Target, an ArnR1-like winged helix-turn-helix domain-containing protein from Methanomicrobia (possibly one domain of it): MAAKNERKLEVLKFVDQEGEVTSDQLVDTFGMEVHNARMQLQRYWQAGLLYRRMINRKMKQRAYKISEKGLDRISWLEENNQTFSARMRRIVKRMGKRMIT

Starting nanobody: QVKLEESGGGLVQAGGSLRLSCAASGSVRRIFIMGWFRQAPGKEREFVADISVYLGITYYADSVKGRFTIYRDNYKNTVYLQMNSLKPEDTAVYYCNARNPYRNEEYWGQGTQVTVSS

Predicted complex (target, then binder):
């Protein structure tokens, strides 16, 4: 449950930082399956968190950018979910510990 | 592929301060966590501090809390470690580390020597 909100926040901030993203950029950056990346962006667009535009009609490829509601959601997640870092911190500690050992 | 370049190491007297820098280049969009580890001669490499790229949240080893501060400059893909109140036991090679936990990717710099004389 907290992992969904952490990935949601990171995806939304990635979109904001990049300005405009495609599902392929989520696949590359987050290691998502193509289908999951497409569905995640579609769900965020349906929730009003992203705007989208068609960039390849034949391939049905879309680009997404952050909406004003999306920016508000980012701010809310940052302010109200400080335990996000605890879960992400655990993953990082395990990886770093494995490297040392 | 990510390349990390550390700088800012050197010789300093106990009680002094240093600031380490680590600049990331290459596939920097894949980096989610940046931080520092250190290794003293004859000892295992140990965690010092890290920062979440997107969340901005920091973590410190107990031995450095209150003395060291990690922060980053999003604009330059650079992380800094401000080291205050340095002690001889802080003497080590300091390594920059960058991670993508989603892809199980981890990158290391070549290290920068910090020597704290008594």

The site is largely helical. The target offers acidic side chains (Glu10, Glu18, Asp28), aromatic rings (Phe14, Phe30) and a stretch mixing hydrophobic and basic residues (Met88, Arg89, Val92, Lys93). All three binder CDR loops and some framework residues meet it. Numbering is sequential along each chain, not by an antibody scheme.

However plausible, the structures and binding effects here are computed predictions, not measurements. Each candidate is made from and compared with the reference, the best design so far.

## Positions 54 and 103

What happens with Y54I in CDR2 and R103S in CDR3?

Result: Predicted affinity is far lower, and no reliable pose emerges. In the reference, binder Tyr54 lies against target Lys13 and Phe14, while binder Arg103 hydrogen-bonds to the backbone of target Val27 and Asp28. Losing either the ring or arginine's reach could be responsible.

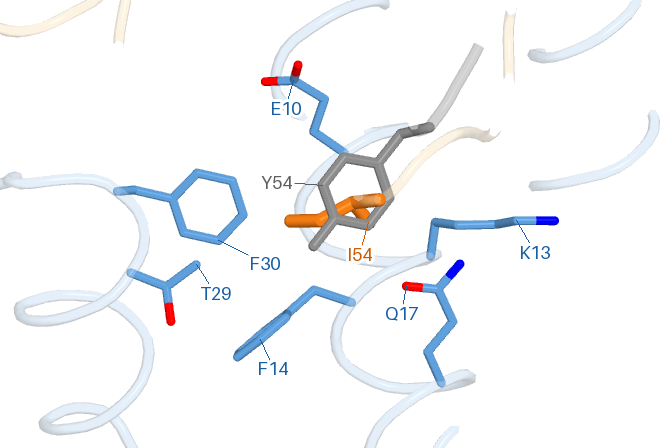
Y54I near target Lys13 and Phe14, with the old side chain gray, the new one orange and target residues blue. The close-ups each come from a single predicted structure, whose polar contacts are dashed; the description keeps to bonds found in a majority of the models.

## Arginine at 102

How does Y102R, in CDR3, fare?

Result: The candidate scores far below the reference, without a dependable pose. Binder Tyr102 packs against target Arg7, Glu10 and Phe30 and hydrogen-bonds to Glu10. Arginine could pair with glutamate, but apparently cannot replace the ring's fit.

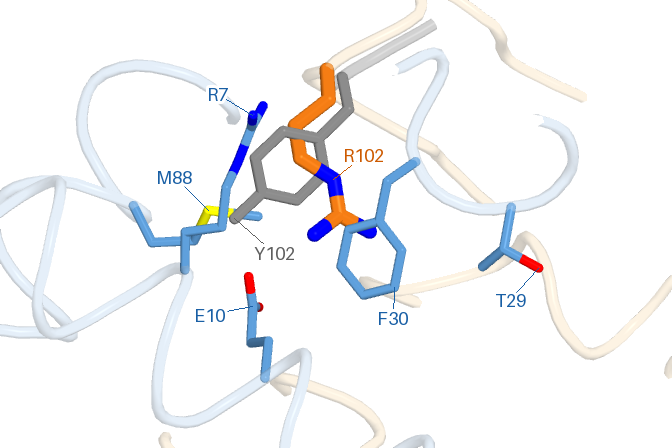
Y102R laid onto the reference pose, near target Arg7, Glu10 and Phe30.

## Positions 53 and 104

What comes of V53I in CDR2 with N104G in CDR3?

Result: Predicted affinity is about the same, so the reference stays. Binder position 53 has no lasting target contact in either form, and glycine gives up only Asn104's glancing contact with target Met95.

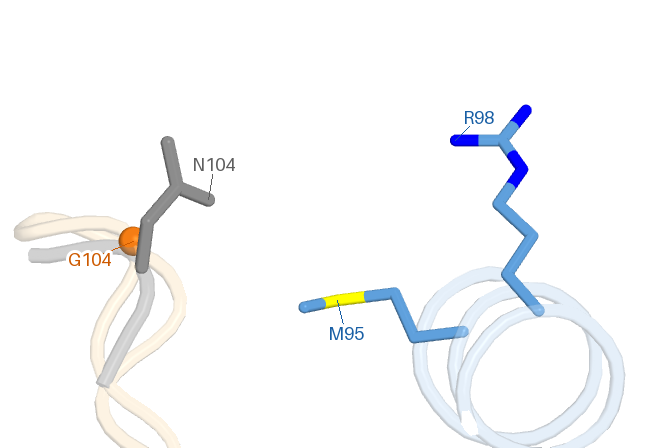
N104G near target Met95 and Arg98.

## Phenylalanine at 55

What does L55F do in CDR2?

Result: It scores level with the reference and is not kept. Binder Leu55 rests on target Leu9 and Glu10, and the ring also reaches Lys13 and Phe84. Other contacts shift, with binder Ile33 leaving target Val92, so gains and losses may cancel.

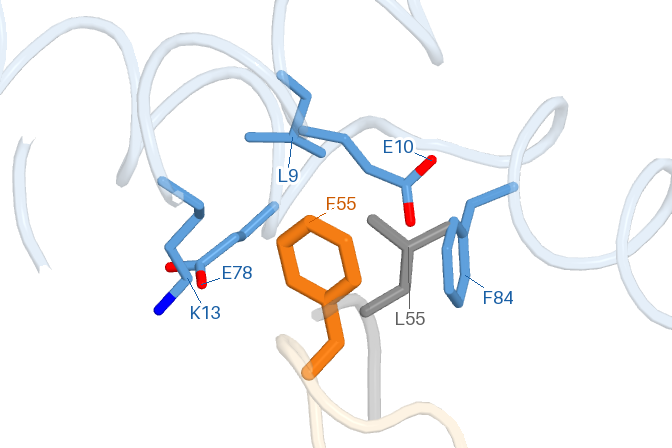
L55F beside target Leu9, Glu10, Lys13 and Phe84.

## Asparagine at 57

And I57N, which makes a CDR2 residue polar?

Result: The candidate is predicted to bind about as well, and the reference stands. Binder residue 57 moves from target Ser85 to Phe84. The salt bridge from binder Asp50 to target Arg89 goes, but so does binder Arg99's close approach to that like charge, perhaps an even trade.

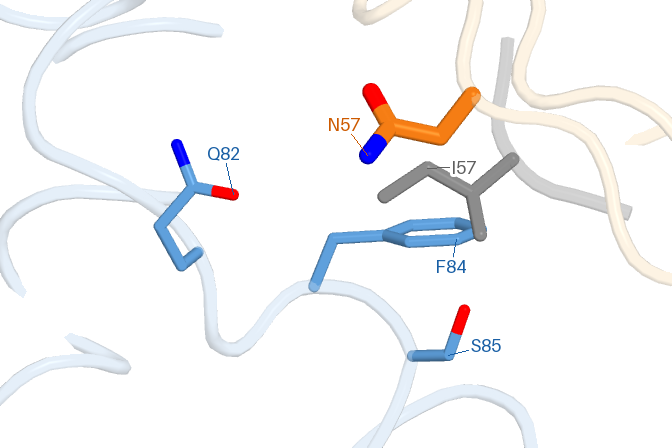
I57N near target Phe84 and Ser85.

## Lysine at 99

Does R99K, one positive residue for another in CDR3, matter?

Result: Predicted affinity is higher, and this becomes the reference. Binder Arg99 packs on target Val92 but sits near positive Arg89. Lysine keeps Val92, adds target Met95 and avoids Arg89; binder Leu55 also gains target Phe84. Reduced repulsion may help, though the previous two candidates shed that pairing without benefit, so packing probably contributes.

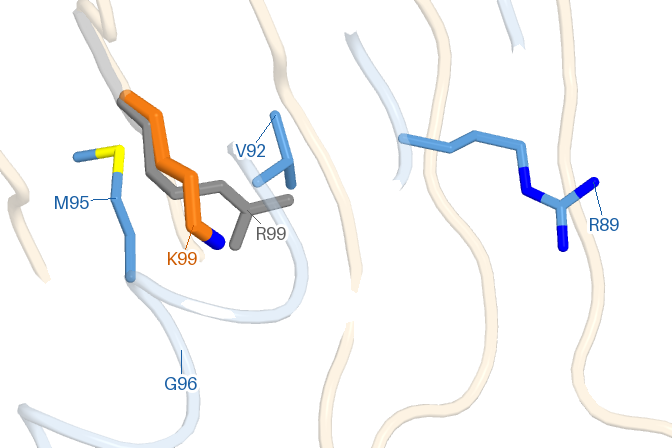
R99K among target Arg89, Val92 and Met95.

## Positions 32 and 102

What follows from F32I in CDR1 with Y102N in CDR3?

Result: This pair is predicted to bind far worse, with no trustworthy pose. In the reference, both binder rings contact target Glu10 and Phe30. The earlier Y102R casts suspicion on losing the tyrosine, but this candidate cannot separate the edits.

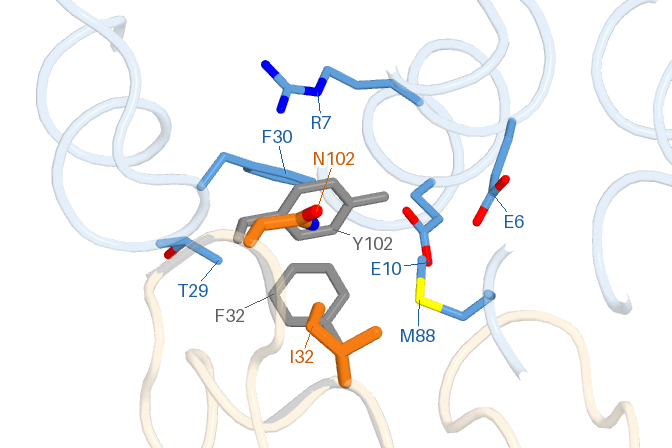
F32I and Y102N laid onto the reference pose, near target Glu10, Thr29 and Phe30.

## Serine at 55

Where does L55S lead?

Result: It scores far below the reference, and its placement is uncertain. Binder Leu55 covers target Leu9, Glu10 and Phe84. Since phenylalanine is tolerated, small, polar serine probably lacks the necessary hydrophobic bulk.

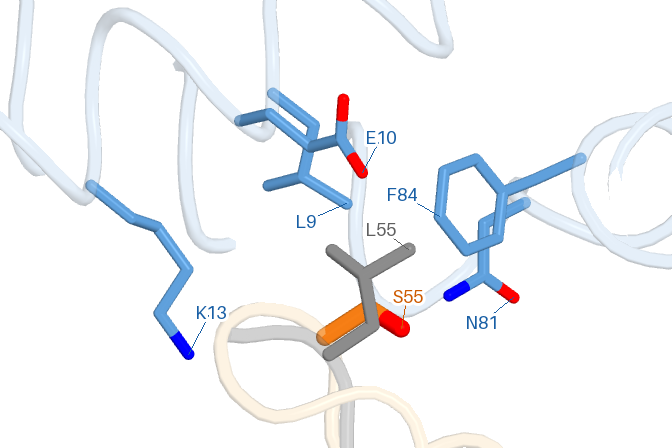
L55S near target Leu9, Glu10 and Phe84.

## Positions 50 and 57

How do the conservative CDR2 edits D50E and I57L perform?

Result: Predicted affinity is lower. Binder Leu57 settles on target Phe84, which isoleucine only grazes, while Glu50 loses aspartate's faint contact with target Val92. Binder Ile33 also leaves Val92, and binder Asn104 loses a hydrogen bond to target Arg98. These losses may explain the drop, but neither edit is isolated.

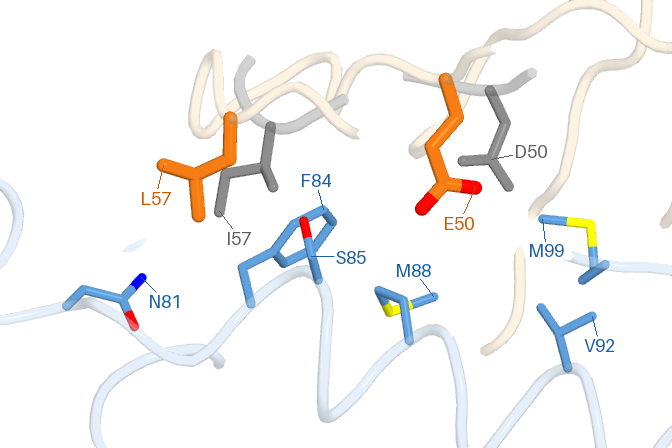
D50E and I57L near target Phe84 and Val92.

## Tryptophan at 59

What about a larger CDR2 ring, Y59W?

Result: The candidate is predicted to bind worse. Both rings lie on target Arg89, and binder Tyr54 even gains target Gln17. The contacts do not explain the decline.

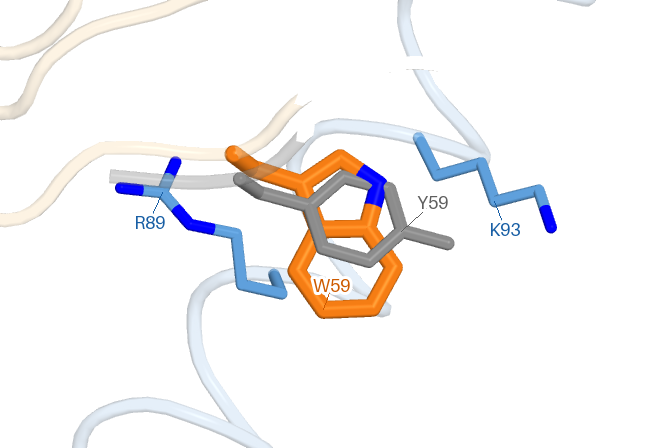
Y59W beside target Arg89 and Lys93.

## Isoleucine at 32

What does F32I do alone?

Result: It scores above the reference and replaces it. Binder Phe32 touches target Glu10, Thr29 and Phe30, whereas isoleucine keeps only Phe30. Nearby, binder Arg29 gains a backbone hydrogen bond to target Thr29, and binder Arg30 packs on target Asp28. The smaller residue may let CDR1 seat better. This also points to Y102N as the harmful half of the earlier pair.

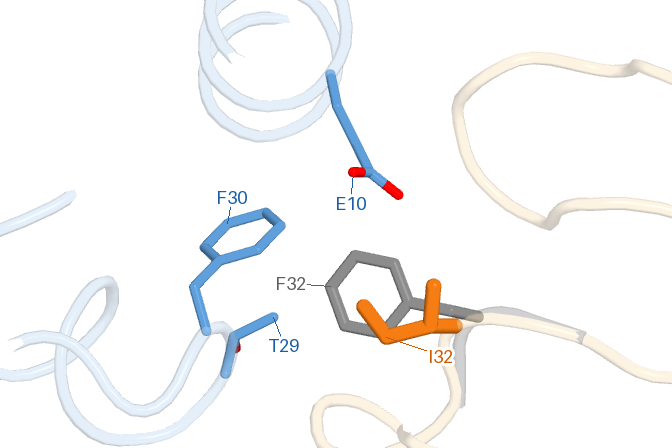
F32I near target Glu10, Thr29 and Phe30.

## Positions 50 and 52

What happens when D50G and S52A trim CDR2?

Result: The candidate is predicted to bind better, and both edits are carried forward. Glycine gives up the salt bridge that binder Asp50 makes to target Arg89 in the reference, while binder Ala52 retains serine's contact with target Phe84. The pose shifts: binder Lys99 leaves target Val92 and Met95, but framework Phe37 gains target Lys93 and Met95, and framework Arg45 also reaches Met95. Smaller, less polar residues may permit this fit, though neither edit can be credited alone.

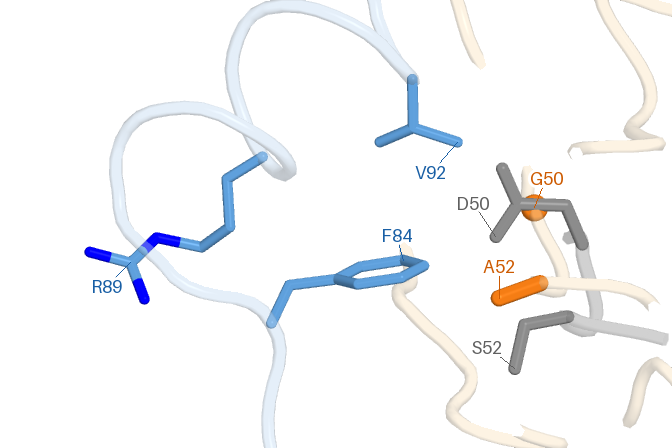
D50G and S52A near target Phe84, Arg89 and Val92.

## Phenylalanine at 104

How does N104F change things in CDR3?

Result: Predicted affinity is essentially unchanged, and the edit is dropped. Binder Asn104 skims target Lys97, Met99 and Ile100; phenylalanine skims only Lys97. The ring seems to find no surface to bury against.

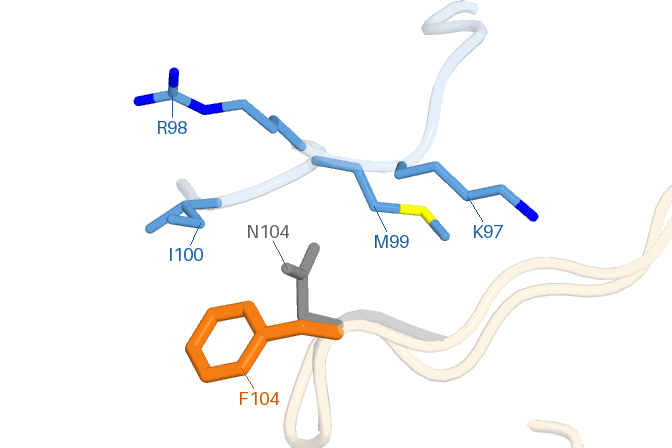
N104F near target Lys97, Met99 and Ile100.

## Lysine at 55

What is the effect of L55K?

Result: It scores far below the reference and yields no convincing pose. Binder Leu55 now packs on target Glu6, Leu9 and Glu10, with a backbone hydrogen bond to Lys13. The glutamates might seem to invite lysine, but, as with serine, hydrophobic packing appears to matter more.

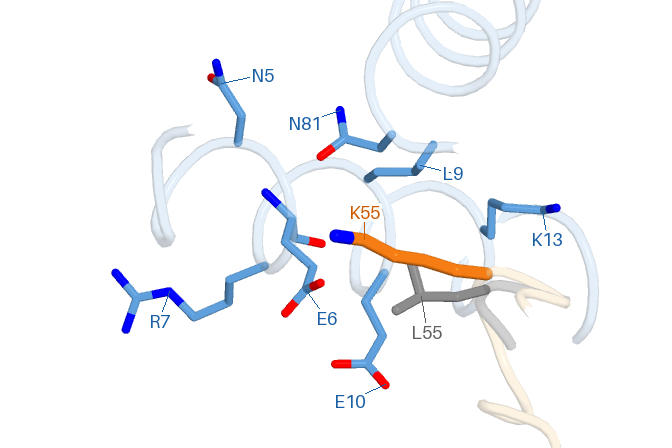
L55K laid onto the reference pose, near target Glu6, Leu9, Glu10 and Lys13.

## Positions 29 and 102

How do R29Y in CDR1 and Y102H in CDR3 fare together?

Result: Predicted affinity is much lower. Binder residue 29 trades its salt bridge with target Glu18 for a hydrogen bond to Asp28. Binder His102 touches target Phe30 and Gly31 but loses Glu10, perhaps because it is shorter than tyrosine. Either edit could contribute.

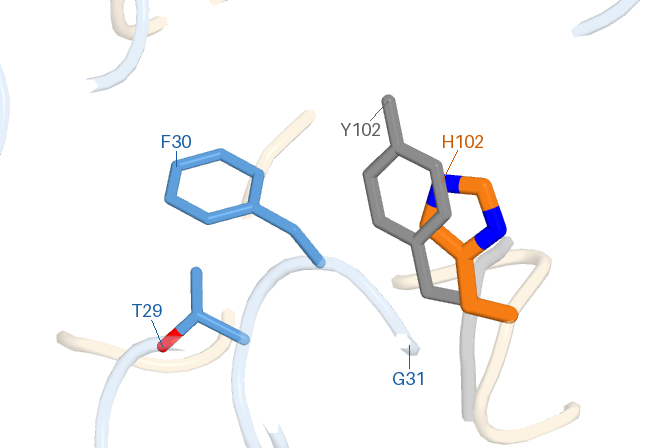
Y102H near target Thr29, Phe30 and Gly31, with the old binder laid onto the new pose.

## Asparagine at 29

What does R29N do?

Result: It scores on a par with the reference, which stays. Like tyrosine, binder Asn29 exchanges target Glu18 for Asp28 and keeps the backbone hydrogen bond to target Thr29. The salt bridge therefore looks replaceable, making Y102H the likelier cause of the previous drop.

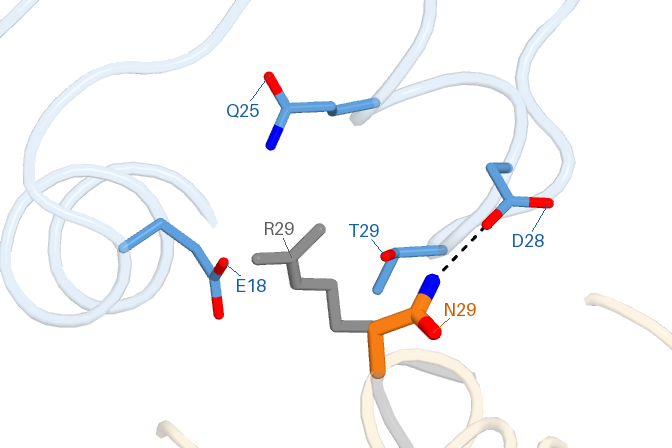
R29N near target Glu18, Asp28 and Thr29.

## Alanine at 102

What comes of Y102A?

Result: The candidate is predicted to bind far worse. Alanine loses target Glu10 and only brushes Phe30, while binder Arg29 and Arg72 lose hydrogen bonds to target Thr29 and Gln17, respectively. Tyrosine's combination of ring and hydroxyl seems to anchor this region.

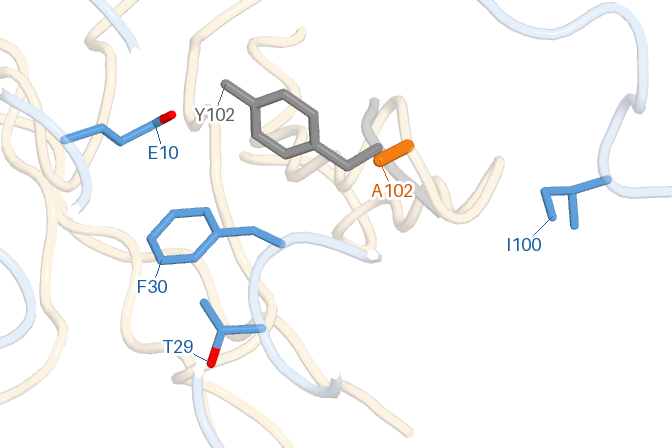
Y102A near target Glu10 and Phe30.

## What this target favors

The best design carries F32I, D50G, S52A and R99K, and is predicted to bind far better than the start.

Final nanobody: QVKLEESGGGLVQAGGSLRLSCAASGSVRRIIIMGWFRQAPGKEREFVAGIAVYLGITYYADSVKGRFTIYRDNYKNTVYLQMNSLKPEDTAVYYCNAKNPYRNEEYWGQGTQVTVSS

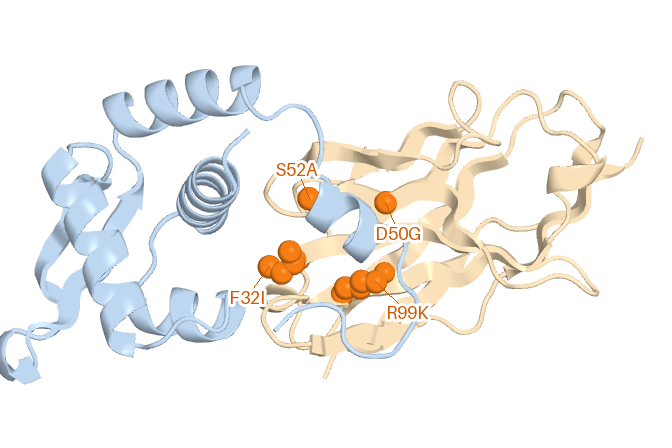
The final complex, target pale blue and binder pale orange, with side chains that differ from the start as orange spheres.

The predictions favor two binder anchors around target Glu10: Tyr102, which hydrogen-bonds to it and packs on target Phe30, and a bulky hydrophobic residue at 55, leucine or phenylalanine, against target Leu9. Binder Tyr54 and Arg103 are worth keeping, though tested only together.

Elsewhere in the binder, they favor isoleucine at 32 against target Phe30, Gly50 together with Ala52 near target Val92 and Phe84, and lysine at 99, which in the final model hydrogen-bonds to the backbone of target Val92 and Arg94. Binder positions 53 and 104 appear tolerant, and asparagine is accepted at 29 and 57.

They argue against replacing binder Tyr102, placing small polar or charged residues at 55, enlarging 59 to tryptophan, or combining D50E with I57L. Good packing appears to count for more here than simply matching opposite charges.